An asparagine stood out at this site, a small polar side chain on a β-strand in a surface rich in aromatic rings. It belonged to the target, a bacterial ABM domain-containing protein, and the binder was a nanobody. Every structure and every verdict on binding below was computed, and none was measured.

Target sequence: MPYIAMNNFQVSADQAEQFEERWRKRRSFLQDVPEFEHFQLLRGDEQEGIVHYVSHSTWASKDAFIDWTHSDSFVQAHRGDPIPKGMLQGHPQLECFDVVHIAD

Starting nanobody: QVQLQESGGGLVQAGGSLRLSCAASGSNSLIFAMGWYRQAPGKEREFVAGITHIGITEYADSVKGRFTISRDNAKNTVYLQMNSLKPEDTAVYYCAVTNNIDFYVELDDEDDFQYWGQGTQVTVSS

Predicted structure:
Amino acid sequence: MPYIAMNNFQVSADQAEQFEERWRKRRSFLQDVPEFEHFQLLRGDEQEGIVHYVSHSTWASKDAFIDWTHSDSFVQAHRGDPIPKGMLQGHPQLECFDVVHIAD
Amino acid sequence: QVQLQESGGGLVQAGGSLRLSCAASGSNSLIFAMGWYRQAPGKEREFVAGITHIGITEYADSVKGRFTISRDNAKNTVYLQMNSLKPEDTAVYYCAVTNNIDFYVELDDEDDFQYWGQGTQVTVSS
Repeated sequence: MPYIAMNNFQVSADQAEQFEERWRKRRSFLQDVPEFEHFQLLRGDEQEGIVHYVSHSTWASKDAFIDWTHSDSFVQAHRGDPIPKGMLQGHPQLECFDVVHIAD
Repeated sequence: QVQLQESGGGLVQAGGSLRLSCAASGSNSLIFAMGWYRQAPGKEREFVAGITHIGITEYADSVKGRFTISRDNAKNTVYLQMNSLKPEDTAVYYCAVTNNIDFYVELDDEDDFQYWGQGTQVTVSS
């Protein structure tokens, strides 16, 4: 079954453009992972000075996602890229799902 | 969402050993990093040891050579083997974890950990 990983961020609105820029400049190496399907950065509406973002990735299976986290591609993508203190309100929250139905 | 349960604390004589365990439950998500922090009465909470899902470890200088961190990824459980215990190791020991998959995690920065246990007391008598 396809597998979706969604990491939820609450970003200060005055730093939202900088947050998006970090993703546009980020070297992901995901296109070399054959069971990776696609990635999207999602932006919600601003509420009380906070913008909700989701890093949304789709994988051919749960095992494909887990294998990626053990790979050199994962390590290289995380190297030397700490999030600036104060950009996030609280910690990211990871949610993962099996895709159990797809409508045609 | 993640719930942590620590065990293995207690009273031990100086020079003795204890093994702490912490099981993470409540999510099928990968636990990217797990660690142990401790707080003695009247002191700030301090880093003890941390381990990533791929086995990279860090230790506080005060425990190097005496403490060993390990984890069982299938059980989402982290362990702290504490040998050659000293009275200054007396503290409440807290398990901490994070599953942030997108950004770098400093194991010795408590602000990078999302979920915390309630703590287990370790008392080392002289």

Residues were numbered sequentially along each chain, without an antibody numbering scheme. In the starting model that asparagine, target Asn7, formed hydrogen bonds with Asn100 and Asp102 of the binder's CDR3. Between them, binder Ile101 lay against target Phe65 and Leu94. CDR1 and CDR2 met the target's helical surface around Thr69 and Phe74, while the end of CDR3 ran along target His91 to Gln93. Each round was compared with the reference, the best design up to that point, beginning with this one.

## Round 1

Asn28Asp + Leu30Phe + Asp112Ser left the calculation indifferent. In CDR1, Phe30 kept the leucine's contact with target Thr69 and also reached Phe74. Binder positions 28 and 112 had only grazed target Lys62 and His91, respectively, and their replacements found no steady partner. The added aromatic packing brought no net benefit in this combination, and the edits were dropped.

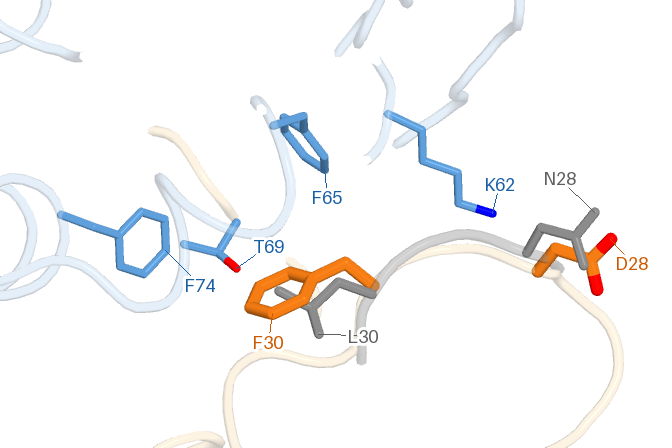
Leu30Phe and Asn28Asp near target Lys62, Phe65, Thr69 and Phe74, with old side chains in gray, new ones in orange and target residues in blue. Dashes in these pictures mark polar contacts in a single prediction; the text follows the consensus of the predictions, so the two can differ.

## Round 2

His53Ser was favored by the calculation and became the reference. The CDR2 histidine had hydrogen-bonded to the backbone of target Thr69 and leaned on Thr69 and Phe74. Serine kept the bond and rested against target His70 instead. Binder Ile54 gained contact with target Asp72 and Val75, while binder Asp102 gained a backbone hydrogen bond to target His78 and stopped packing against Asn7. The smaller side chain probably let CDR2 settle closer to the helices.

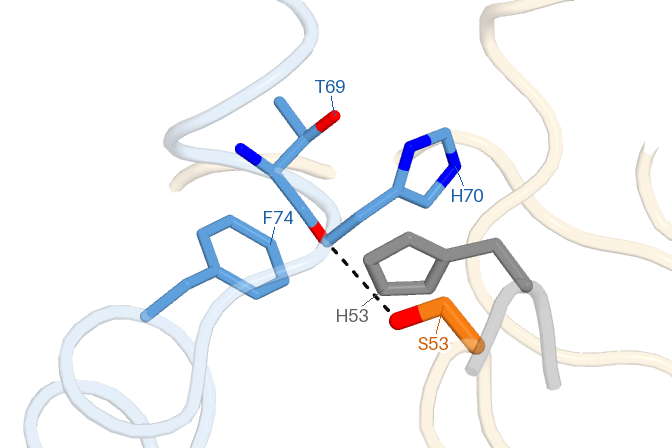
His53Ser with target Thr69, His70 and Phe74.

## Round 3

Asn100Asp made no appreciable difference and was not kept. Like the asparagine, the CDR3 aspartate hydrogen-bonded to target Asn7 and lay against Pro92. Either side chain can accept a hydrogen bond from an amide, which may explain the tie.

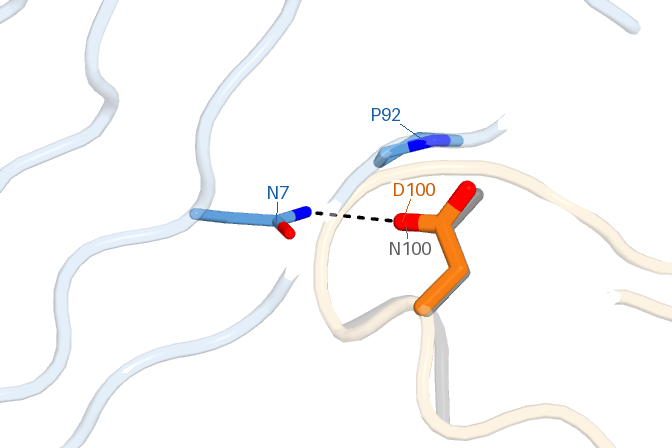
Asn100Asp beside target Asn7 and Pro92.

## Round 4

The calculation disfavored Asp102Asn. This CDR3 residue still hydrogen-bonded to target Asn7 and Ser55, touched Phe9 and Trp23, and bonded through its backbone to Arg26 and His78. It even added packing against Asn7. The losses lay elsewhere: binder Asn100 gave up its bond to target Asn7, and binder Ile54 and Tyr104 parted from target Asp72 and Arg79, respectively. Replacing an acceptor oxygen with a donor group may have upset the polar network around Asn7. The aspartate stayed.

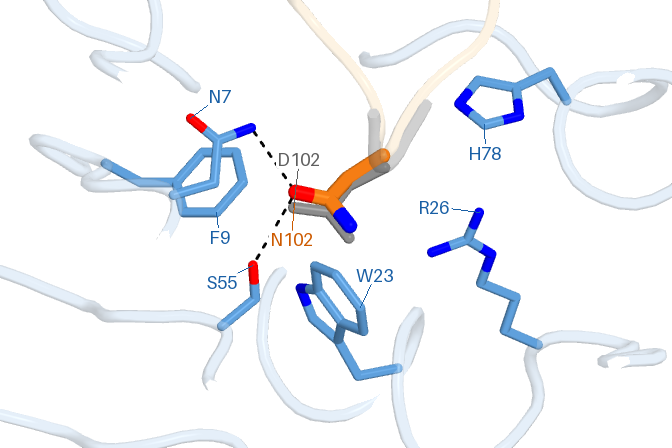
Asp102Asn among target Asn7, Phe9, Trp23, Arg26, Ser55 and His78.

## Round 5

Glu106Asp came out level with the reference, which was retained. Neither acid made steady contact with the target from this CDR3 position, so shortening the side chain removed no direct interaction.

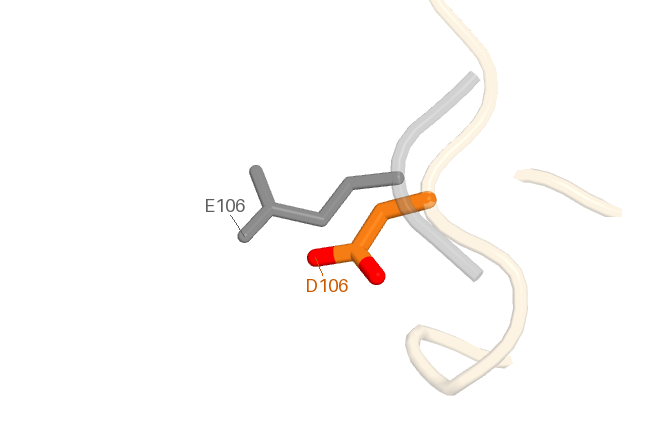
Glu106Asp, with no target residue near enough to draw.

## Round 6

Ser53Leu + Ile101Val + Phe113Ser was strongly disfavored and discarded. The variant could not be placed reliably on the target, so its contacts were unknown. In the reference, binder Ser53 bonded to the backbone of target Thr69, and the backbone of binder Phe113 bonded to target His91. Binder Ile101 sat among target Asn7, Phe65, Trp68, Phe74 and Leu94. Valine may have underfilled that largely hydrophobic pocket, or leucine crowded the helix, but no edit could be singled out.

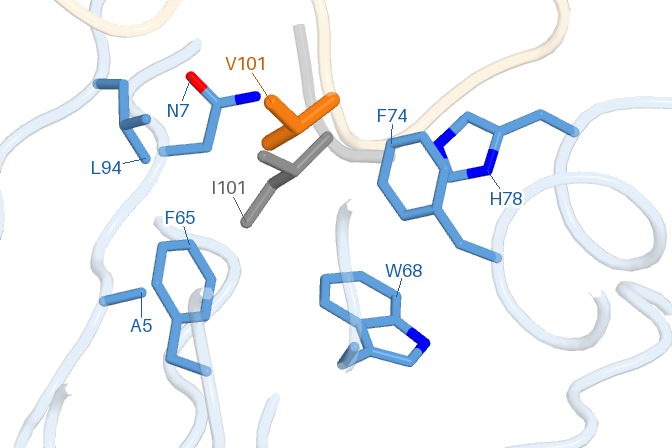
Ile101Val with target Ala5, Asn7, Phe65, Trp68, Phe74, His78 and Leu94.

## Round 7

Leu30Ile was neither favored nor disfavored. In the current reference the CDR1 leucine touched target Phe65, and isoleucine touched both Phe65 and Ile66. This hydrophobic patch seemed to accept either isomer, and leucine remained.

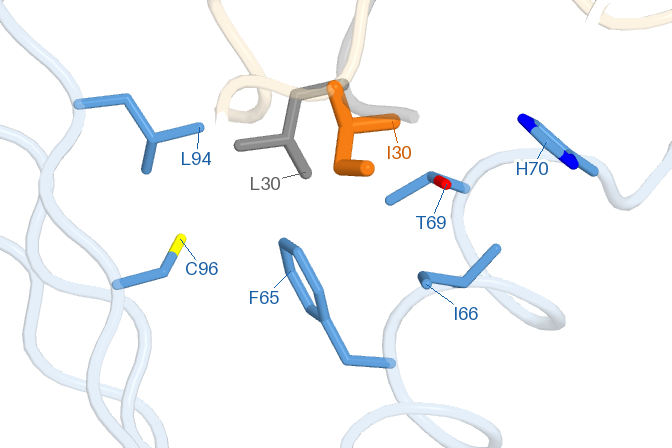
Leu30Ile near target Phe65, Ile66, Thr69 and their neighbors.

## Round 8

With Ile31Leu, the calculation again registered no real change. Neither side chain engaged the target steadily from this CDR1 position. The adjacent binder Leu30 picked up target Ile66, to no evident advantage, and the edit was set aside.

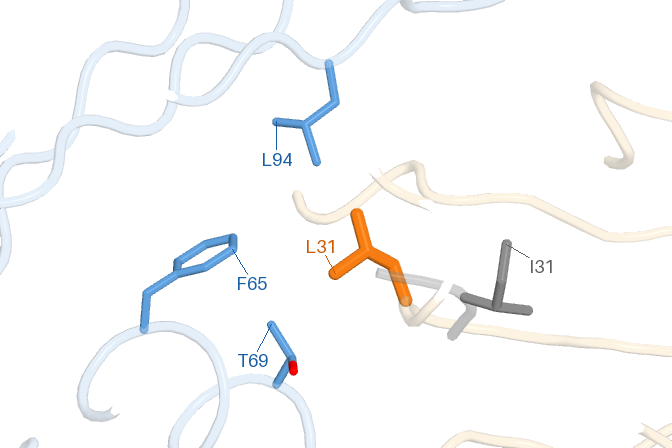
Ile31Leu with target Phe65, Thr69 and Leu94.

## Round 9

The calculation favored Asn100Tyr, which joined Ser53 in the reference. Tyrosine kept the contact with target Pro92 but hydrogen-bonded to His91 in place of Asn7. Binder Phe32 gained target Phe65 and Leu94, and binder Thr52 gained target Val75. In exchange, binder Leu30, Ile101 and Phe103 lost their respective links to target Phe65, His78 and Trp23. The benefit could have come from the longer reach to the target loop or from the wider repacking.

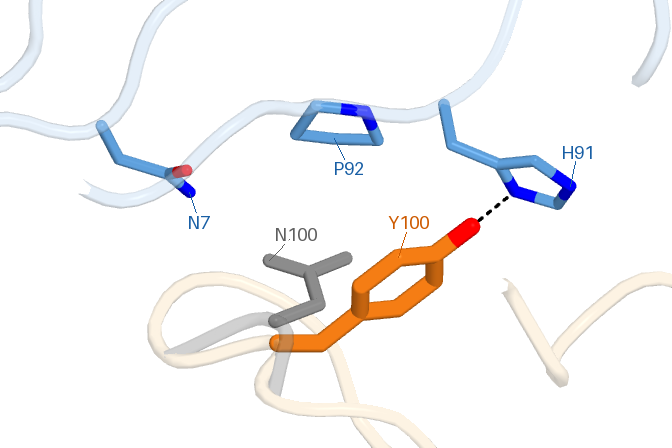
Asn100Tyr with target Asn7, His91 and Pro92.

## Round 10

Leu30Ile + Thr52His + Ile101Leu was disfavored, and the reference stood. In CDR2, His52 lost the threonine's contact with target Val75. Binder Leu101 occupied the same pocket as isoleucine and regained the backbone bond to target His78. Binder Ile30 added target Phe65 as binder Phe32 lost it, and CDR3 gained contacts with target Asp81, Pro82 and Pro84 while leaving Gln76. A poorly fitting ring at 52 or altered branching at 101 might have been responsible, but the two were not separated.

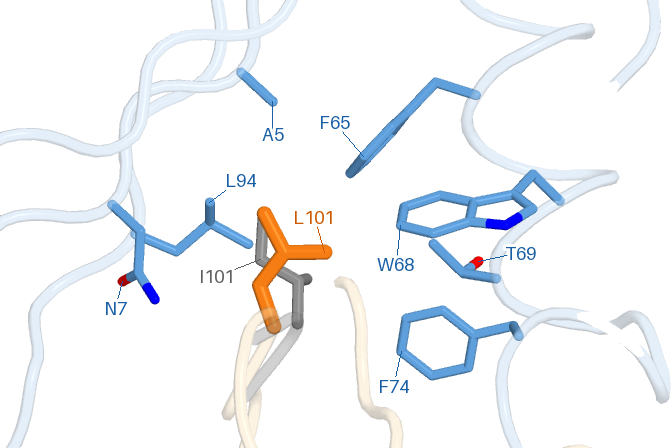
Ile101Leu among target Asn7, Phe65, Trp68, Phe74 and Leu94.

## Round 11

The calculation heavily disfavored Thr52Ile + Asp109Pro + Gln114Met, and none of these edits was kept. No trustworthy arrangement of the complex emerged. Proline removed the CDR3 charge that had paired with target Lys85 and would also constrain the loop. Methionine could not reproduce the glutamine's side-chain hydrogen bond to the backbone of target Pro92, and isoleucine added bulk beside target Val75. Any of these could have contributed.

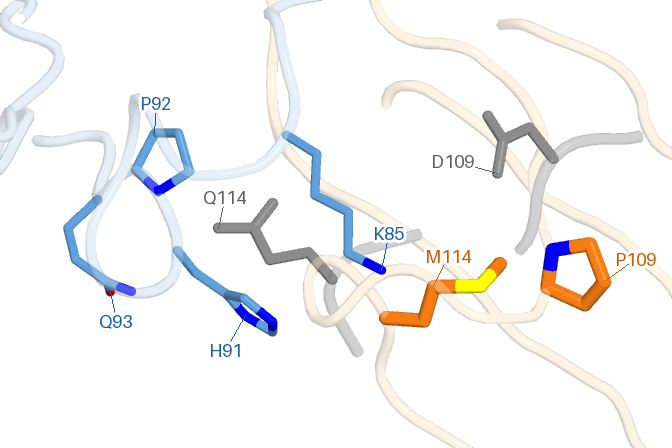
Gln114Met and Asp109Pro with target Lys85, His91, Pro92 and Gln93.

## Round 12

Ile56Met + Phe103Tyr + Asp111Phe came out disfavored and was dropped. In CDR3, Tyr103 kept target Phe9 and Ile83, added Asp81, Pro82 and Pro84, and hydrogen-bonded to Trp23. Binder Phe111 merely lay against target Lys85, where aspartate had made a salt bridge, and position 56 in CDR2 stayed at the fringe. Binder Phe32 and Tyr104 lost target Phe65 and Gln76, respectively. The extra contacts at 103 apparently did not make up for the costs of the combination.

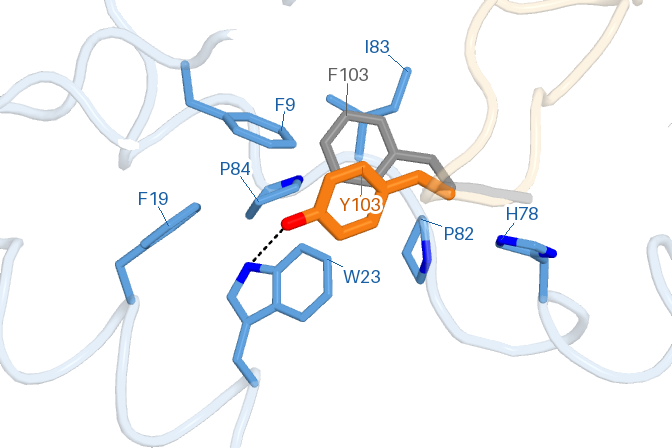
Phe103Tyr with target Phe9, Trp23, Pro82, Ile83 and Pro84.

## Round 13

Leu30Ile + Ile56Ser + Tyr100Asn was disfavored by the calculation, leaving the reference unchanged. Binder Asn100 returned to target Asn7 and let go of His91 and Pro92, and the packing that binder Phe32 and Thr52 had gained in round 9 disappeared. Binder Ile30 touched target Phe65 and Thr69 instead of Ile66, while binder Ser56 had no steady partner. The reversal at 100 was the likeliest cause, given round 9, though it was not isolated here.

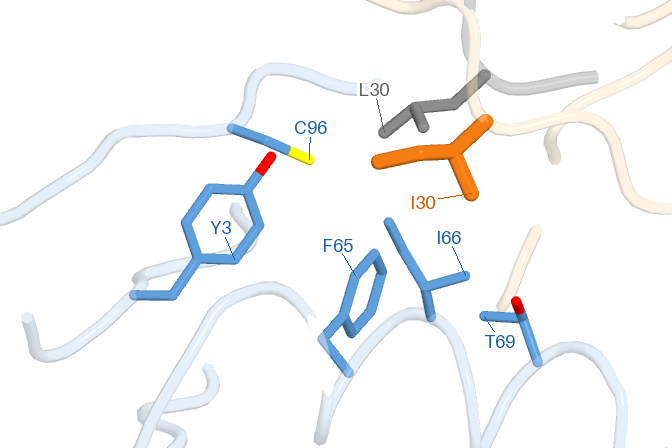
Leu30Ile with target Tyr3, Phe65, Ile66, Thr69 and Cys96.

## Round 14

Glu106Asp, now made on the reference carrying Tyr100, was strongly disfavored. As before, neither acid held a steady target contact. Binder Tyr104 lost target Gln76, while binder Asn73 and Phe103 gained target His70 and Trp23, respectively. These modest shifts did not explain so large a drop from a previously neutral edit. Glutamate was retained.

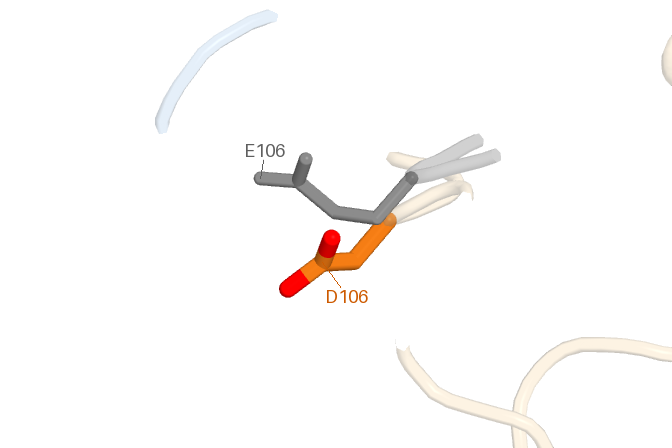
Glu106Asp, with no target residue within drawing distance.

## Round 15

The calculation sharply disfavored Asp102Thr + Tyr104Leu + Phe113Leu, and the set was rejected. With no dependable model of the complex, only the old CDR3 contacts offered clues. Binder Asp102 had bonded to target Asn7 and Ser55, and binder Tyr104 had spread across target Val75, Gln76, His78 and Arg79. Binder Phe113 had only brushed target His91. Losing the carboxylate and the broad tyrosine ring together plausibly undermined the center of the interface.

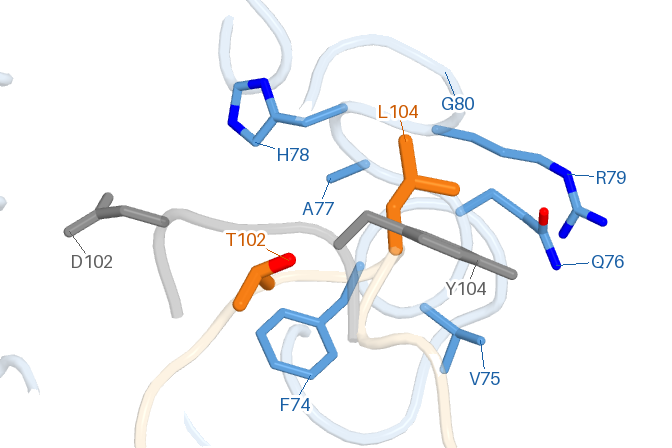
Asp102Thr and Tyr104Leu, laid onto the earlier design's pose, with target residues Phe74 through Gly80.

## Round 16

Phe32Tyr + Ser53Gly + Asp109Asn was disfavored by a wide margin and went no further. Binder Phe32 had contacted target Phe65, Thr69, Phe74 and Leu94, whereas tyrosine kept only Phe74, perhaps because its hydroxyl suited that mostly nonpolar patch poorly. Binder Gly53 lost the bond to target Thr69, and binder Asn109 lost the salt bridge to target Lys85. All three CDRs gave up contacts, so the blame could not be apportioned.

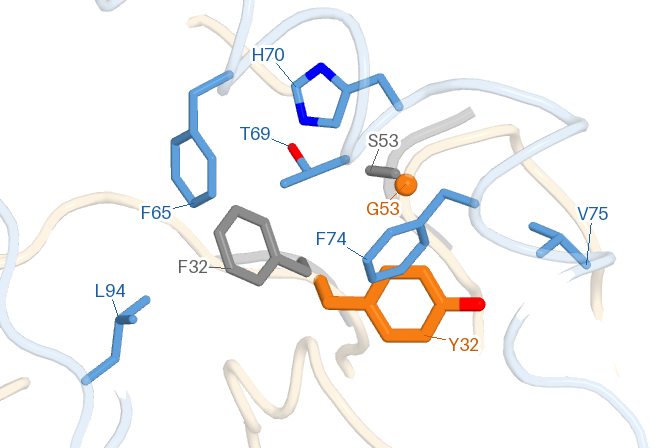
Phe32Tyr and Ser53Gly with target Phe65, Thr69, His70, Phe74, Val75 and Leu94.

## Round 17

Thr52Asn + Tyr100Asp + Phe103Lys was favored by the calculation and became the reference. Binder Asn52 stayed against target Val75. Binder Asp100 kept target Pro92 and switched its hydrogen bond from His91 to Asn7. Binder Lys103 gave up the phenylalanine's packing on target Phe9 and Ile83 and only skimmed Ala77 and His78. Binder Phe32 and Ile54 lost target Phe65 and Asp72, respectively, and the salt bridge from binder Asp111 to target Lys85 disappeared. The contacts did not account for the improvement, and no single edit could be credited.

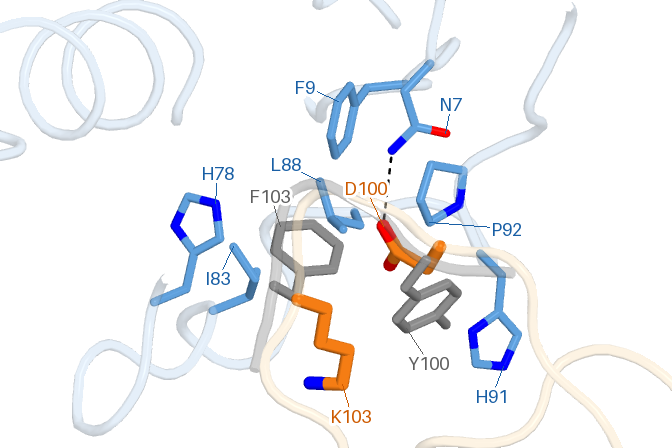
Phe103Lys and Tyr100Asp with target Asn7, Phe9, His78, Ile83, His91 and Pro92.

## The resulting design

The round 17 design was the best overall, and the calculation favored it greatly over the start. It carried Thr52Asn + His53Ser + Asn100Asp + Phe103Lys, and its interface was predicted with confidence.

Final nanobody: QVQLQESGGGLVQAGGSLRLSCAASGSNSLIFAMGWYRQAPGKEREFVAGINSIGITEYADSVKGRFTISRDNAKNTVYLQMNSLKPEDTAVYYCAVTNDIDKYVELDDEDDFQYWGQGTQVTVSS

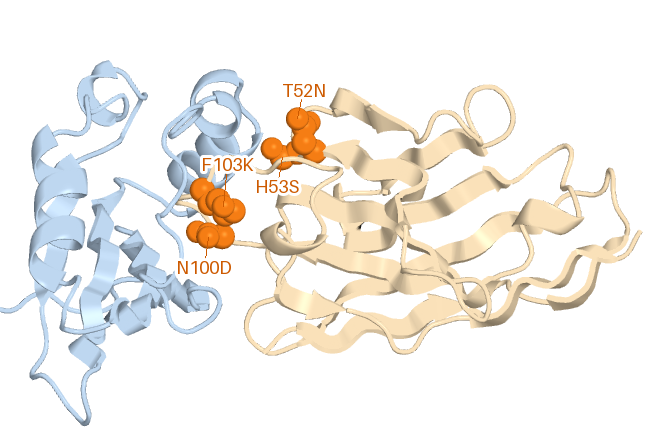
The whole final complex, with the target in pale blue, the binder in pale orange and side chains that differ from the start as orange spheres.

## What the predictions favored

The predictions favored a CDR3 that served both the polar and the aromatic parts of the site. Binder Asp102 bonded to target Asn7 and Ser55 and was preferred to its amide in a direct comparison. Binder Ile101 filled the pocket of target Phe65, Trp68, Phe74 and Leu94, and binder Tyr104 covered target Val75, Gln76 and Arg79. Binder position 100 took hydrogen-bonding side chains: tyrosine was favored as a lone edit, while aspartate was neutral alone but belonged to the best combination. Binder Gln114 and Tyr115 added hydrogen bonds to the target's Pro92 backbone and Gln93.

Against the helices, the favored binder had a small hydrogen-bonding serine at 53, nonpolar Phe32 and Ile54, and a compact polar residue at 52. Binder positions 30 and 31 tolerated the hydrophobic swaps tried in the early rounds, and 103 did not have to be aromatic.

The predictions argued against neutralizing binder Asp102 and against assuming that a residue without contacts, such as binder Glu106, was free to change. Less certainly, since the edits came in groups, they argued against altering binder Phe32, Ile101, Tyr104 or Gln114, putting leucine or glycine at 53, or removing the acid at 109.